The starting design is a 63-residue minibinder modelled against a peptidoglycan binding-like domain-containing protein from Streptomyces.

Target sequence: MRTRNGTILAAAAALGAGLLTASTATAADTPTAAPLPLCEYAINQPTGEGHMIRPGIRPGNYTCLLKQGHRMLGVKALQAGLVRCYGARIAVDMSFGPATKKALKAAQRRSGITADGIFGPTTSYTLRWPEYYDNGRFTGRCIRN

Starting binder: MDIDYDQVEMVVFFKDHVQIWYRDPDEDGVPRLFVLPVTREEAEELRREFERRGIPYEFAKGQ

The two are predicted to dock like this:
Amino acid sequence: MRTRNGTILAAAAALGAGLLTASTATAADTPTAAPLPLCEYAINQPTGEGHMIRPGIRPGNYTCLLKQGHRMLGVKALQAGLVRCYGARIAVDMSFGPATKKALKAAQRRSGITADGIFGPTTSYTLRWPEYYDNGRFTGRCIRN
Amino acid sequence: MDIDYDQVEMVVFFKDHVQIWYRDPDEDGVPRLFVLPVTREEAEELRREFERRGIPYEFAKGQ
């Protein structure tokens, strides 16, 4: 009979896994985020050659929404961008109508994003925008954020 | 500052610049937009001139 010094008192609490840091997975419902603001303005964003014109809230904030039925300067900037950079044949009239929605879908499709015809943050930061010299003349370049 | 006031369609004032939309589009049908950097004093002088001429203008929100 081979006796080893292998008799170990079973301490009752092998709670040595000190990983009782239960992450309280809060399955609490995330509060509904505030609605996205509308892209009310055409914003000039500086570039190396001048500035590009795009829909936005104010300089530095382009996280906003435009959709059919909206009528504001941000729509005018969107329409100008669709004509200049995506070859759309639509009026630049500040009114987001069916023709603007169709043109936006085409631009979204060419850009590889969801083509829902809704101008949201993904579209805002994905599309290219026309660049102008300080005197308002188009440089011939379309610039992505 | 050489603004063609007779061609101005509308104006938007920002904190440090003024956007001037002209009536006549460019050759591709895109309205011309002139962006004019201004000091606070220059902006007020322009605002008074636009008011005097009956040219519609607004101030961008959050400015």
């Amino acid at each position: 009979m081979r006796t080893r010094n292998g008799t170990i008192l079973a301490a009752a609490a092998a709670l040595g896994a000190g990983l009782l840091t239960a992450s309280t997975a809060t399955a609490a419902d995330t509060p509904t985020a505030a609605p996205l603001p509308l892209c009310e303005y055409a914003i000039n964003q500086p570039t190396g050659e001048g500035h590009m014109i795009r829909p936005g809230i104010r300089p530095g904030n382009y996280t906003c929404l435009l959709k059919q039925g909206h009528r504001m300067l941000g729509v005018k900037a969107l329409q100008a961008g669709l004509v200049r950079c995506y070859g759309a044949r639509i009026a630049v009239d500040m009114s987001f109508g069916p023709a603007t929605k169709k043109a936006l879908k085409a631009a979204q499709r060419r850009s590889g994003i969801t083509a829902d015809g809704i101008f949201g943050p993904t579209t805002s930061y994905t599309l290219r925008w026309p660049e102008y010299y300080d005197n308002g003349r188009f440089t011939g370049r379309c610039i992505r954020n | 500052m050489d603004i063609d006031y007779d061609q101005v369609e509308m104006v938007v004032f920002f904190k440090d610049h003024v956007q001037i939309w002209y009536r006549d589009p460019d050759e591709d049908g895109v309205p011309r937009l002139f962006v004019l950097p201004v000091t606070r004093e220059e902006a007020e002088e322009l605002r008074r001139e636009f008011e005097r001429r009956g040219i519609p203008y607004e101030f961008a929100k959050g400015q």

All structures and outcomes here come from calculation, not measurement.

The binder lays its strands across the target. Its Val12, Phe14, Ala60 and Lys61 gather around target Tyr41, while its Trp21 rests against target Ala42, Leu73 and Lys76. A binder loop carrying Val30 and Pro31 meets a target helix. Salt bridges link binder Glu9 to target Lys76, binder Asp26 and Asp28 to target Arg84, and binder Lys61 to target Glu40.

## Variant 1: V35I

With V35I, computed binding goes up. On the binder's third strand, isoleucine touches target Asn44 and His51 just as valine does, and its extra carbon may fill the space more snugly. This becomes the current lead.

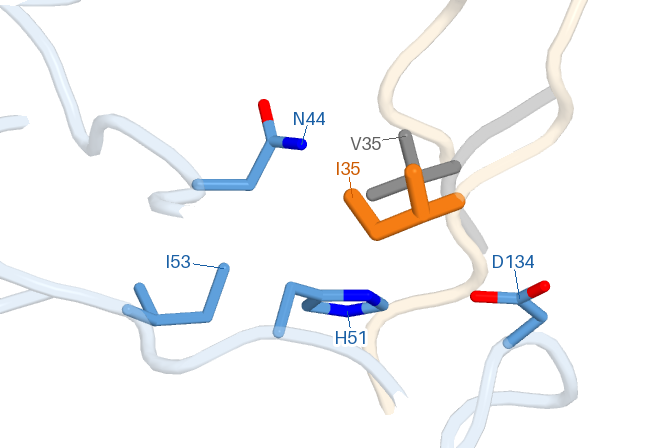
V35I, with the old side chain in gray, the new one in orange, and target Asn44, His51, Ile53 and Asp134 in blue. Each close-up shows one of several predicted models, with close polar atoms joined by dashes; the text goes by what most predictions agree on, which may be fewer bonds.

## Variant 2: F14W, L33H, K61H

The combination of F14W, L33H and K61H is predicted to bind worse. Binder Trp14 adds contact with target Arg58, and binder His33 gains hydrogen bonds to target Asn44 and His51. However, binder His61 trades the salt bridge with target Glu40 for a hydrogen bond, and binder His17 loses its bond to Asn44. The losses may outweigh the gains, though no single mutation can be blamed.

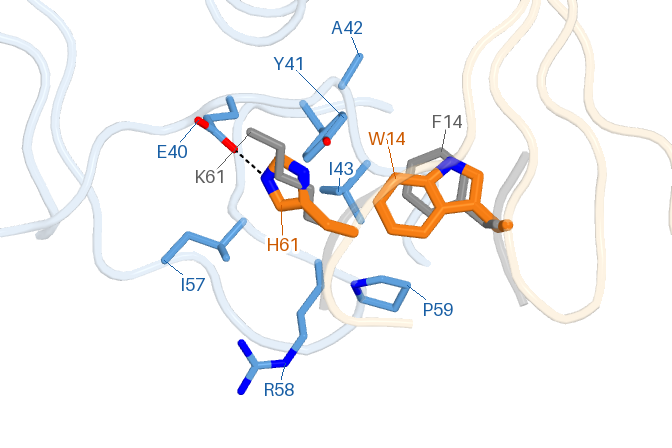
F14W and K61H near target Glu40, Tyr41, Ile43, Arg58 and Pro59.

## Variant 3: F34R

F34R leaves computed binding essentially unchanged. The third-strand phenylalanine lies against target Asn135, whereas arginine finds no lasting partner, suggesting that this contact contributes little here. The current lead keeps Phe34.

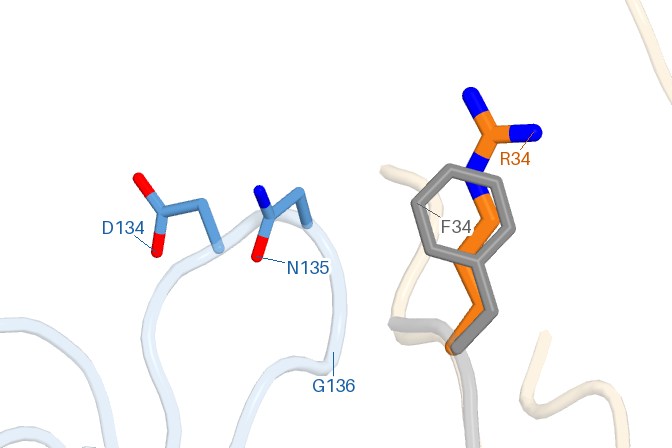
F34R beside target Asp134, Asn135 and Gly136.

## Variant 4: D26Y, D28Q, L33Y

The calculation strongly disfavors D26Y, D28Q and L33Y together. No reliable binding arrangement emerges. Removing both loop charges that pair with target Arg84 is a plausible cause, but tyrosine could also crowd the spot where binder Leu33 meets target Ile53.

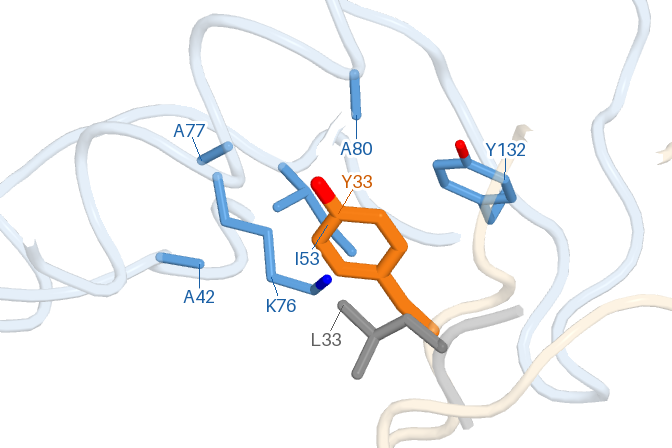
L33Y among target Ala42, Ile53, Lys76 and Tyr132.

## Variant 5: Q19F

Q19F makes a much poorer predicted binder. Glutamine on the second strand hydrogen-bonds to the backbone of target Ala42, which a phenylalanine side chain cannot do. The binder's placement becomes uncertain, so the contacts cannot show why the ring fares badly in this setting.

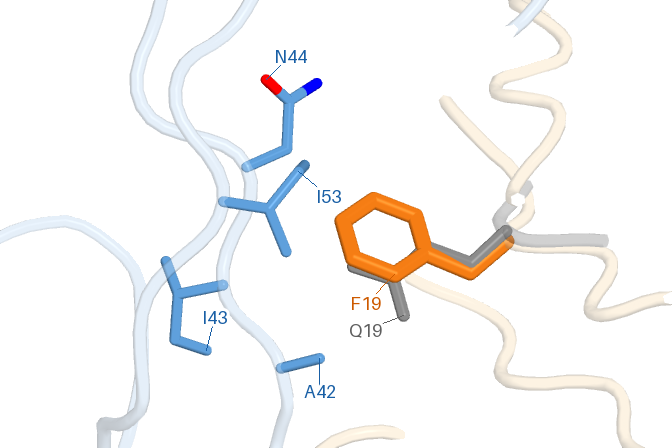
Q19F next to target Ala42, Ile43, Asn44 and Ile53.

## Variant 6: D28P, E58L, K61Q

Computed binding drops sharply with D28P, E58L and K61Q, and the complex is no longer well defined. Two salt bridges are removed, from binder Asp28 to target Arg84 and from binder Lys61 to target Glu40. These seem likelier causes than replacing binder Glu58, which only grazes target Tyr41, but the effects are not separated.

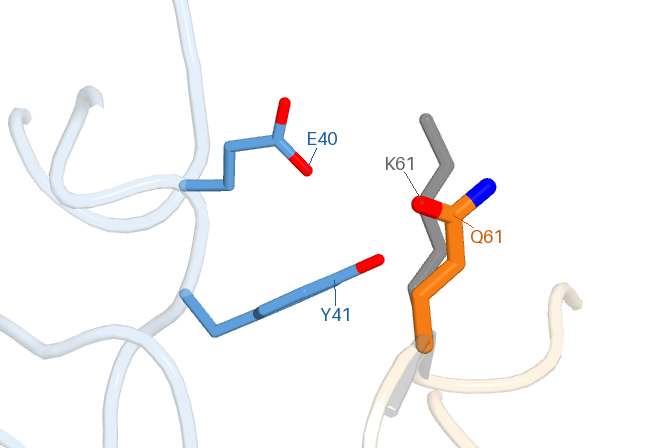
K61Q near target Glu40 and Tyr41, with the variant overlaid on the current lead's pose.

## Variant 7: D26V

D26V is predicted to bind worse. The loop aspartate forms a salt bridge with target Arg84, while valine merely brushes that residue. This single mutation suggests that the negative charge is useful here.

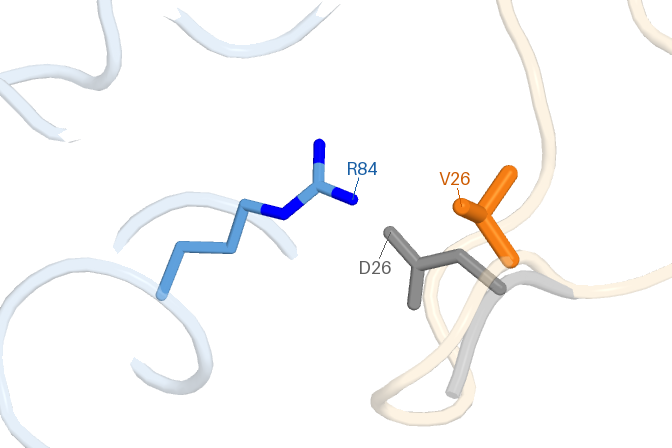
D26V opposite target Arg84.

## Variant 8: P31E

P31E sends computed binding far down, leaving no dependable model of the complex. In the current lead, proline nestles against target Lys76 and Val92. Glutamate could in principle pair with the lysine, but proline's compact, rigid ring probably matters more to this loop.

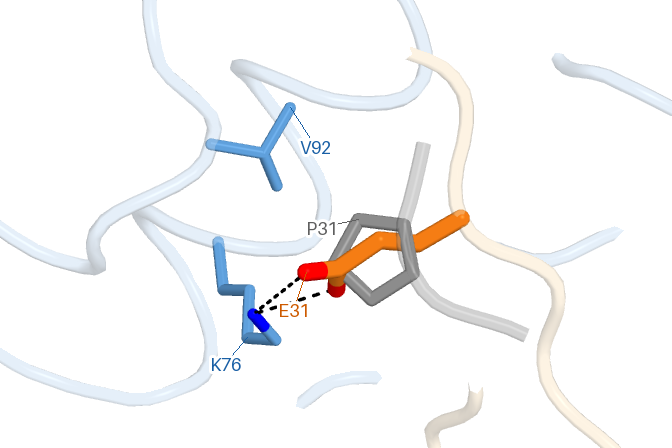
P31E beside target Lys76 and Val92.

## Variant 9: H17Y

H17Y is disfavored by the calculation. The second-strand histidine sits against target Asn44 and hydrogen-bonds to it. Tyrosine makes only glancing contact with target Asn44 and Pro59, perhaps because it is too long to reproduce that geometry.

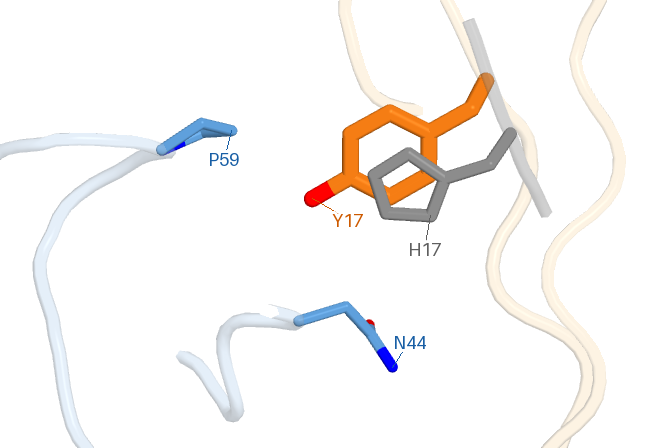
H17Y near target Asn44 and Pro59.

## Variant 10: V12W, K61R, G62E

Together, V12W, K61R and G62E give a far poorer predicted binder. Binder Arg61 preserves the salt bridge to target Glu40, and binder Glu62 has no stable partner. Binder Trp12 reaches target Leu73 as well as Tyr41, but the whole binder shifts: its Met10 leaves Leu73, and its Phe14 leaves target Ile43 and Pro59. The bulky tryptophan may act as a wedge, although it is not tested alone.

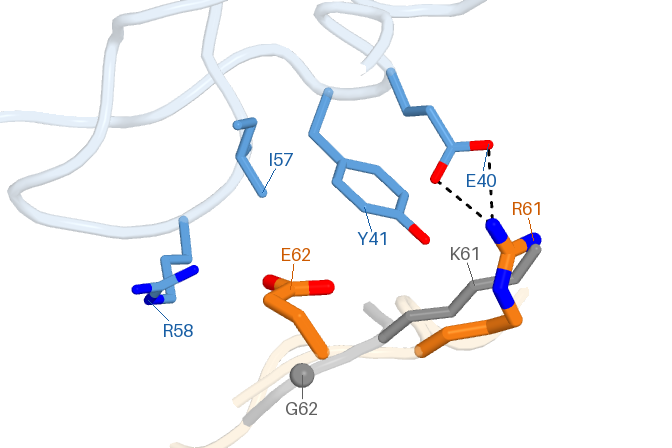
K61R and G62E with target Glu40, Tyr41, Ile57 and Arg58.

## Variant 11: V30D

V30D is predicted to bind much worse. The loop valine lies against Ala80, Val83 and Arg84 of the target helix, and with aspartate the binder cannot be placed reliably. Despite the nearby arginine, burying a charge on this largely nonpolar patch is probably costly.

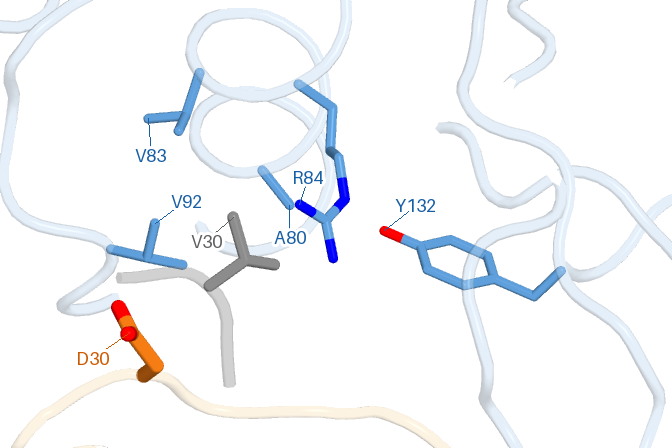
V30D superimposed on the current lead's pose, near target Ala80, Val83 and Arg84.

## Variant 12: D26H

Computed binding falls steeply with D26H, and the docking becomes uncertain. Like valine before it, histidine lacks the negative charge that pairs with target Arg84. The contacts do not explain why it costs more than valine.

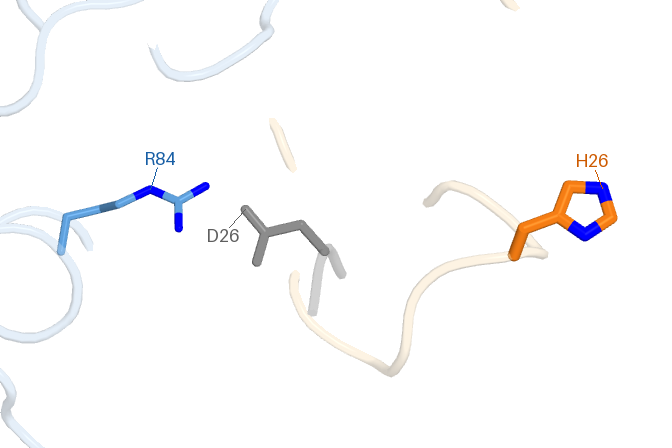
D26H beside target Arg84, with the variant laid onto the current lead's pose.

## Variant 13: L33F, F34W, E58K

The calculation disfavors the set L33F, F34W and E58K. Binder Phe33 retains target Ile53 and adds Tyr132 and Gly136, including a backbone hydrogen bond to the latter. Binder Trp34 stays on target Asn135, and binder Lys58 only skims target Tyr41. Elsewhere, binder Val12 and Phe14 lose their packing against Tyr41, and binder Trp21 loses target Leu73. Gains on one side seem to loosen the other.

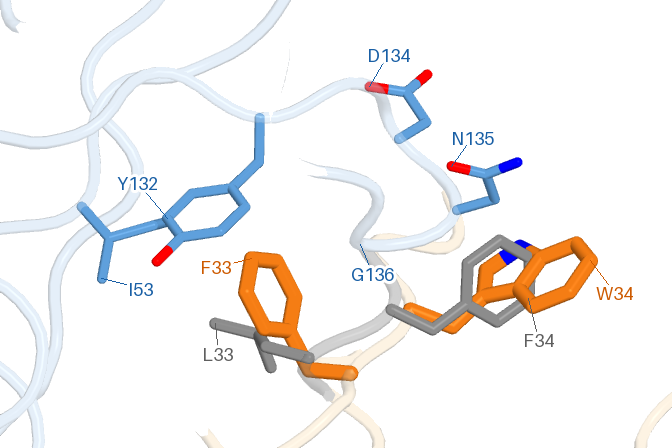
L33F and F34W with target Ile53, Tyr132, Asn135 and Gly136.

## Variant 14: P25K

P25K yields a better predicted binder. The loop proline has no persistent target contact, while lysine lightly touches target Val92, and binder Val30 loses contact with target Ala80. These small changes do not explain the gain, though the loop may settle differently without proline. The current lead now carries V35I and P25K.

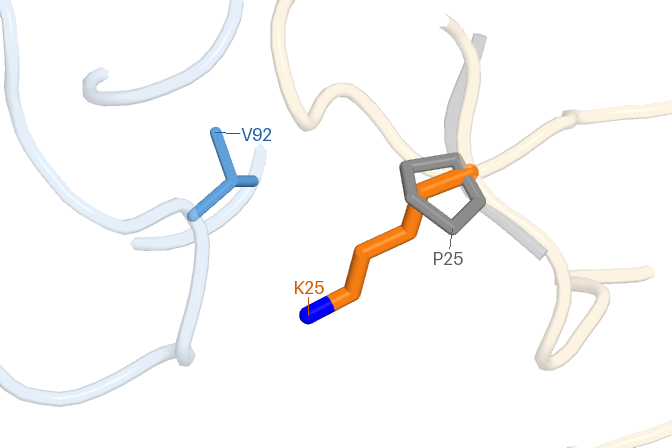
P25K near target Val92.

## Variant 15: Q19F, L33M, F34R

Computed binding rises when Q19F, L33M and F34R come together. Binder Phe19 exchanges the hydrogen bond to target Ala42 for packing against Ala42 and Ile53. Binder Met33 spans target Ile53 and Tyr132, and binder Ile35 now reaches Ile53 too. Binder Arg34 lies against target Asn135 and hydrogen-bonds to the backbone of target Asp134, while binder His17 loses its bond to target Asn44.

Before P25K, Q19F alone is strongly disfavored and F34R alone is neutral, so context matters. Flexible methionine may let the ring join a nonpolar cluster around Ile53, but no variant isolates this. All three mutations enter the current lead.

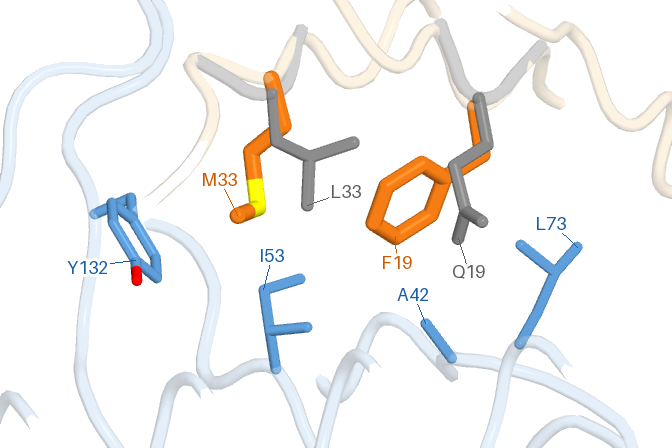
L33M and Q19F among target Ala42, Ile53, Leu73 and Tyr132.

## Variant 16: G29V

G29V is heavily disfavored by the calculation, with no trustworthy placement of the binder. The glycine hardly contacts target Val92, so its role may be structural, allowing a loop conformation that branched valine cannot easily adopt.

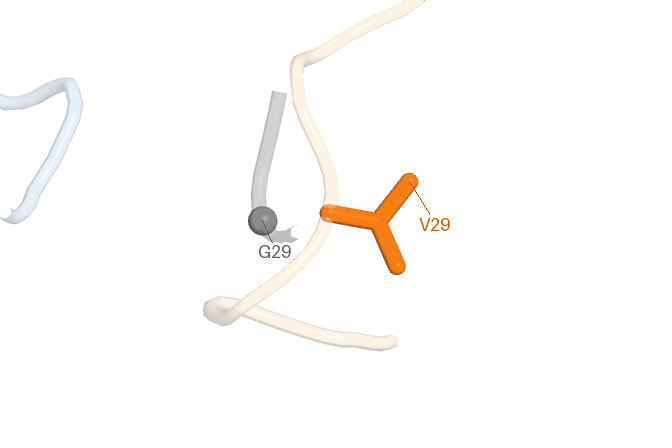
G29V, with no target residue close enough to be drawn.

## Variant 17: V12I, V30G, M33F

With V12I, V30G and M33F, the design is predicted to bind far worse, and its position on the target is unresolved. Glycine removes the side chain that meets target Val83 and Arg84. The other two mutations add bulk near target Tyr41 and Ile53, respectively. Any of these could contribute.

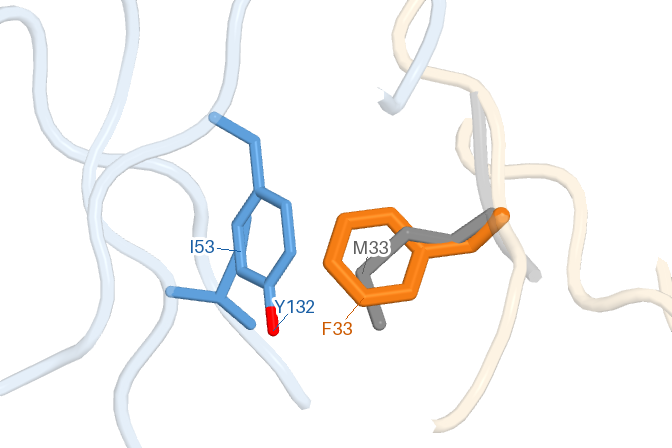
M33F beside target Ile53 and Tyr132.

## Variant 18: I35E

I35E lowers computed binding by a wide margin. Glutamate gains a hydrogen bond to target Asn44 but gives up isoleucine's contacts with target His51 and Ile53, and binder Pro31 loses its packing against target Lys76. One polar bond apparently cannot make up for placing a charge at the edge of the nonpolar cluster.

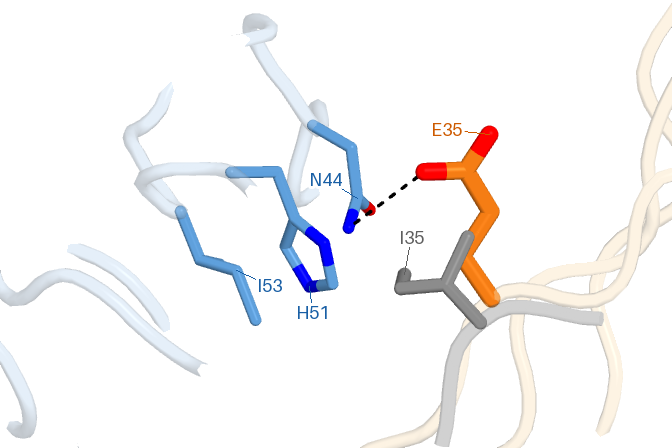
I35E near target Asn44, His51 and Ile53.

## The final design

The best design is variant 15, which carries Q19F, P25K, L33M, F34R and V35I. It is predicted to bind far better than the start, and its interface is modelled with confidence.

Final binder: MDIDYDQVEMVVFFKDHVFIWYRDKDEDGVPRMRILPVTREEAEELRREFERRGIPYEFAKGQ

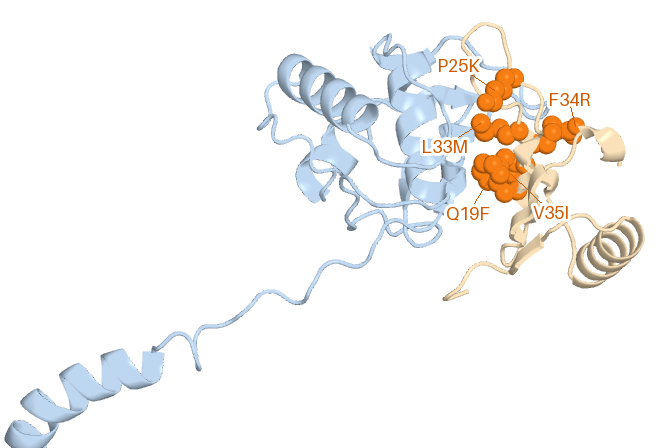
The final complex, with the target in pale blue, the binder in pale orange and the side chains that differ from the start as orange spheres.

## What this target wants

The predictions favor a closely fitted nonpolar center. Binder Phe19, Met33 and Ile35 surround target Ile53, with Phe19 favored only in the company of the other retained mutations. Binder Val12 and Phe14 cover target Tyr41, and the aromatic binder Trp21, never varied here, spans target Ala42, Leu73 and Lys76. Compact, uncharged side chains at binder positions 30 and 31 suit the target helix.

Around this center, the favored designs keep complementary charges: binder Glu9 for target Lys76, binder Asp26 for target Arg84, and binder Lys61 for target Glu40. Of these, only Asp26 is tested by single mutations. In the binder loop, the calculation also prefers lysine to proline at 25 and glycine to valine at 29.

The predictions argue against acidic residues at binder positions 30, 31 and 35, removing the charge at 26, and tyrosine at 17. Larger residues at 12 and rings at 33 also appear only in disfavored variants, though always alongside other mutations. Added contacts tend not to raise computed binding when established packing elsewhere is lost.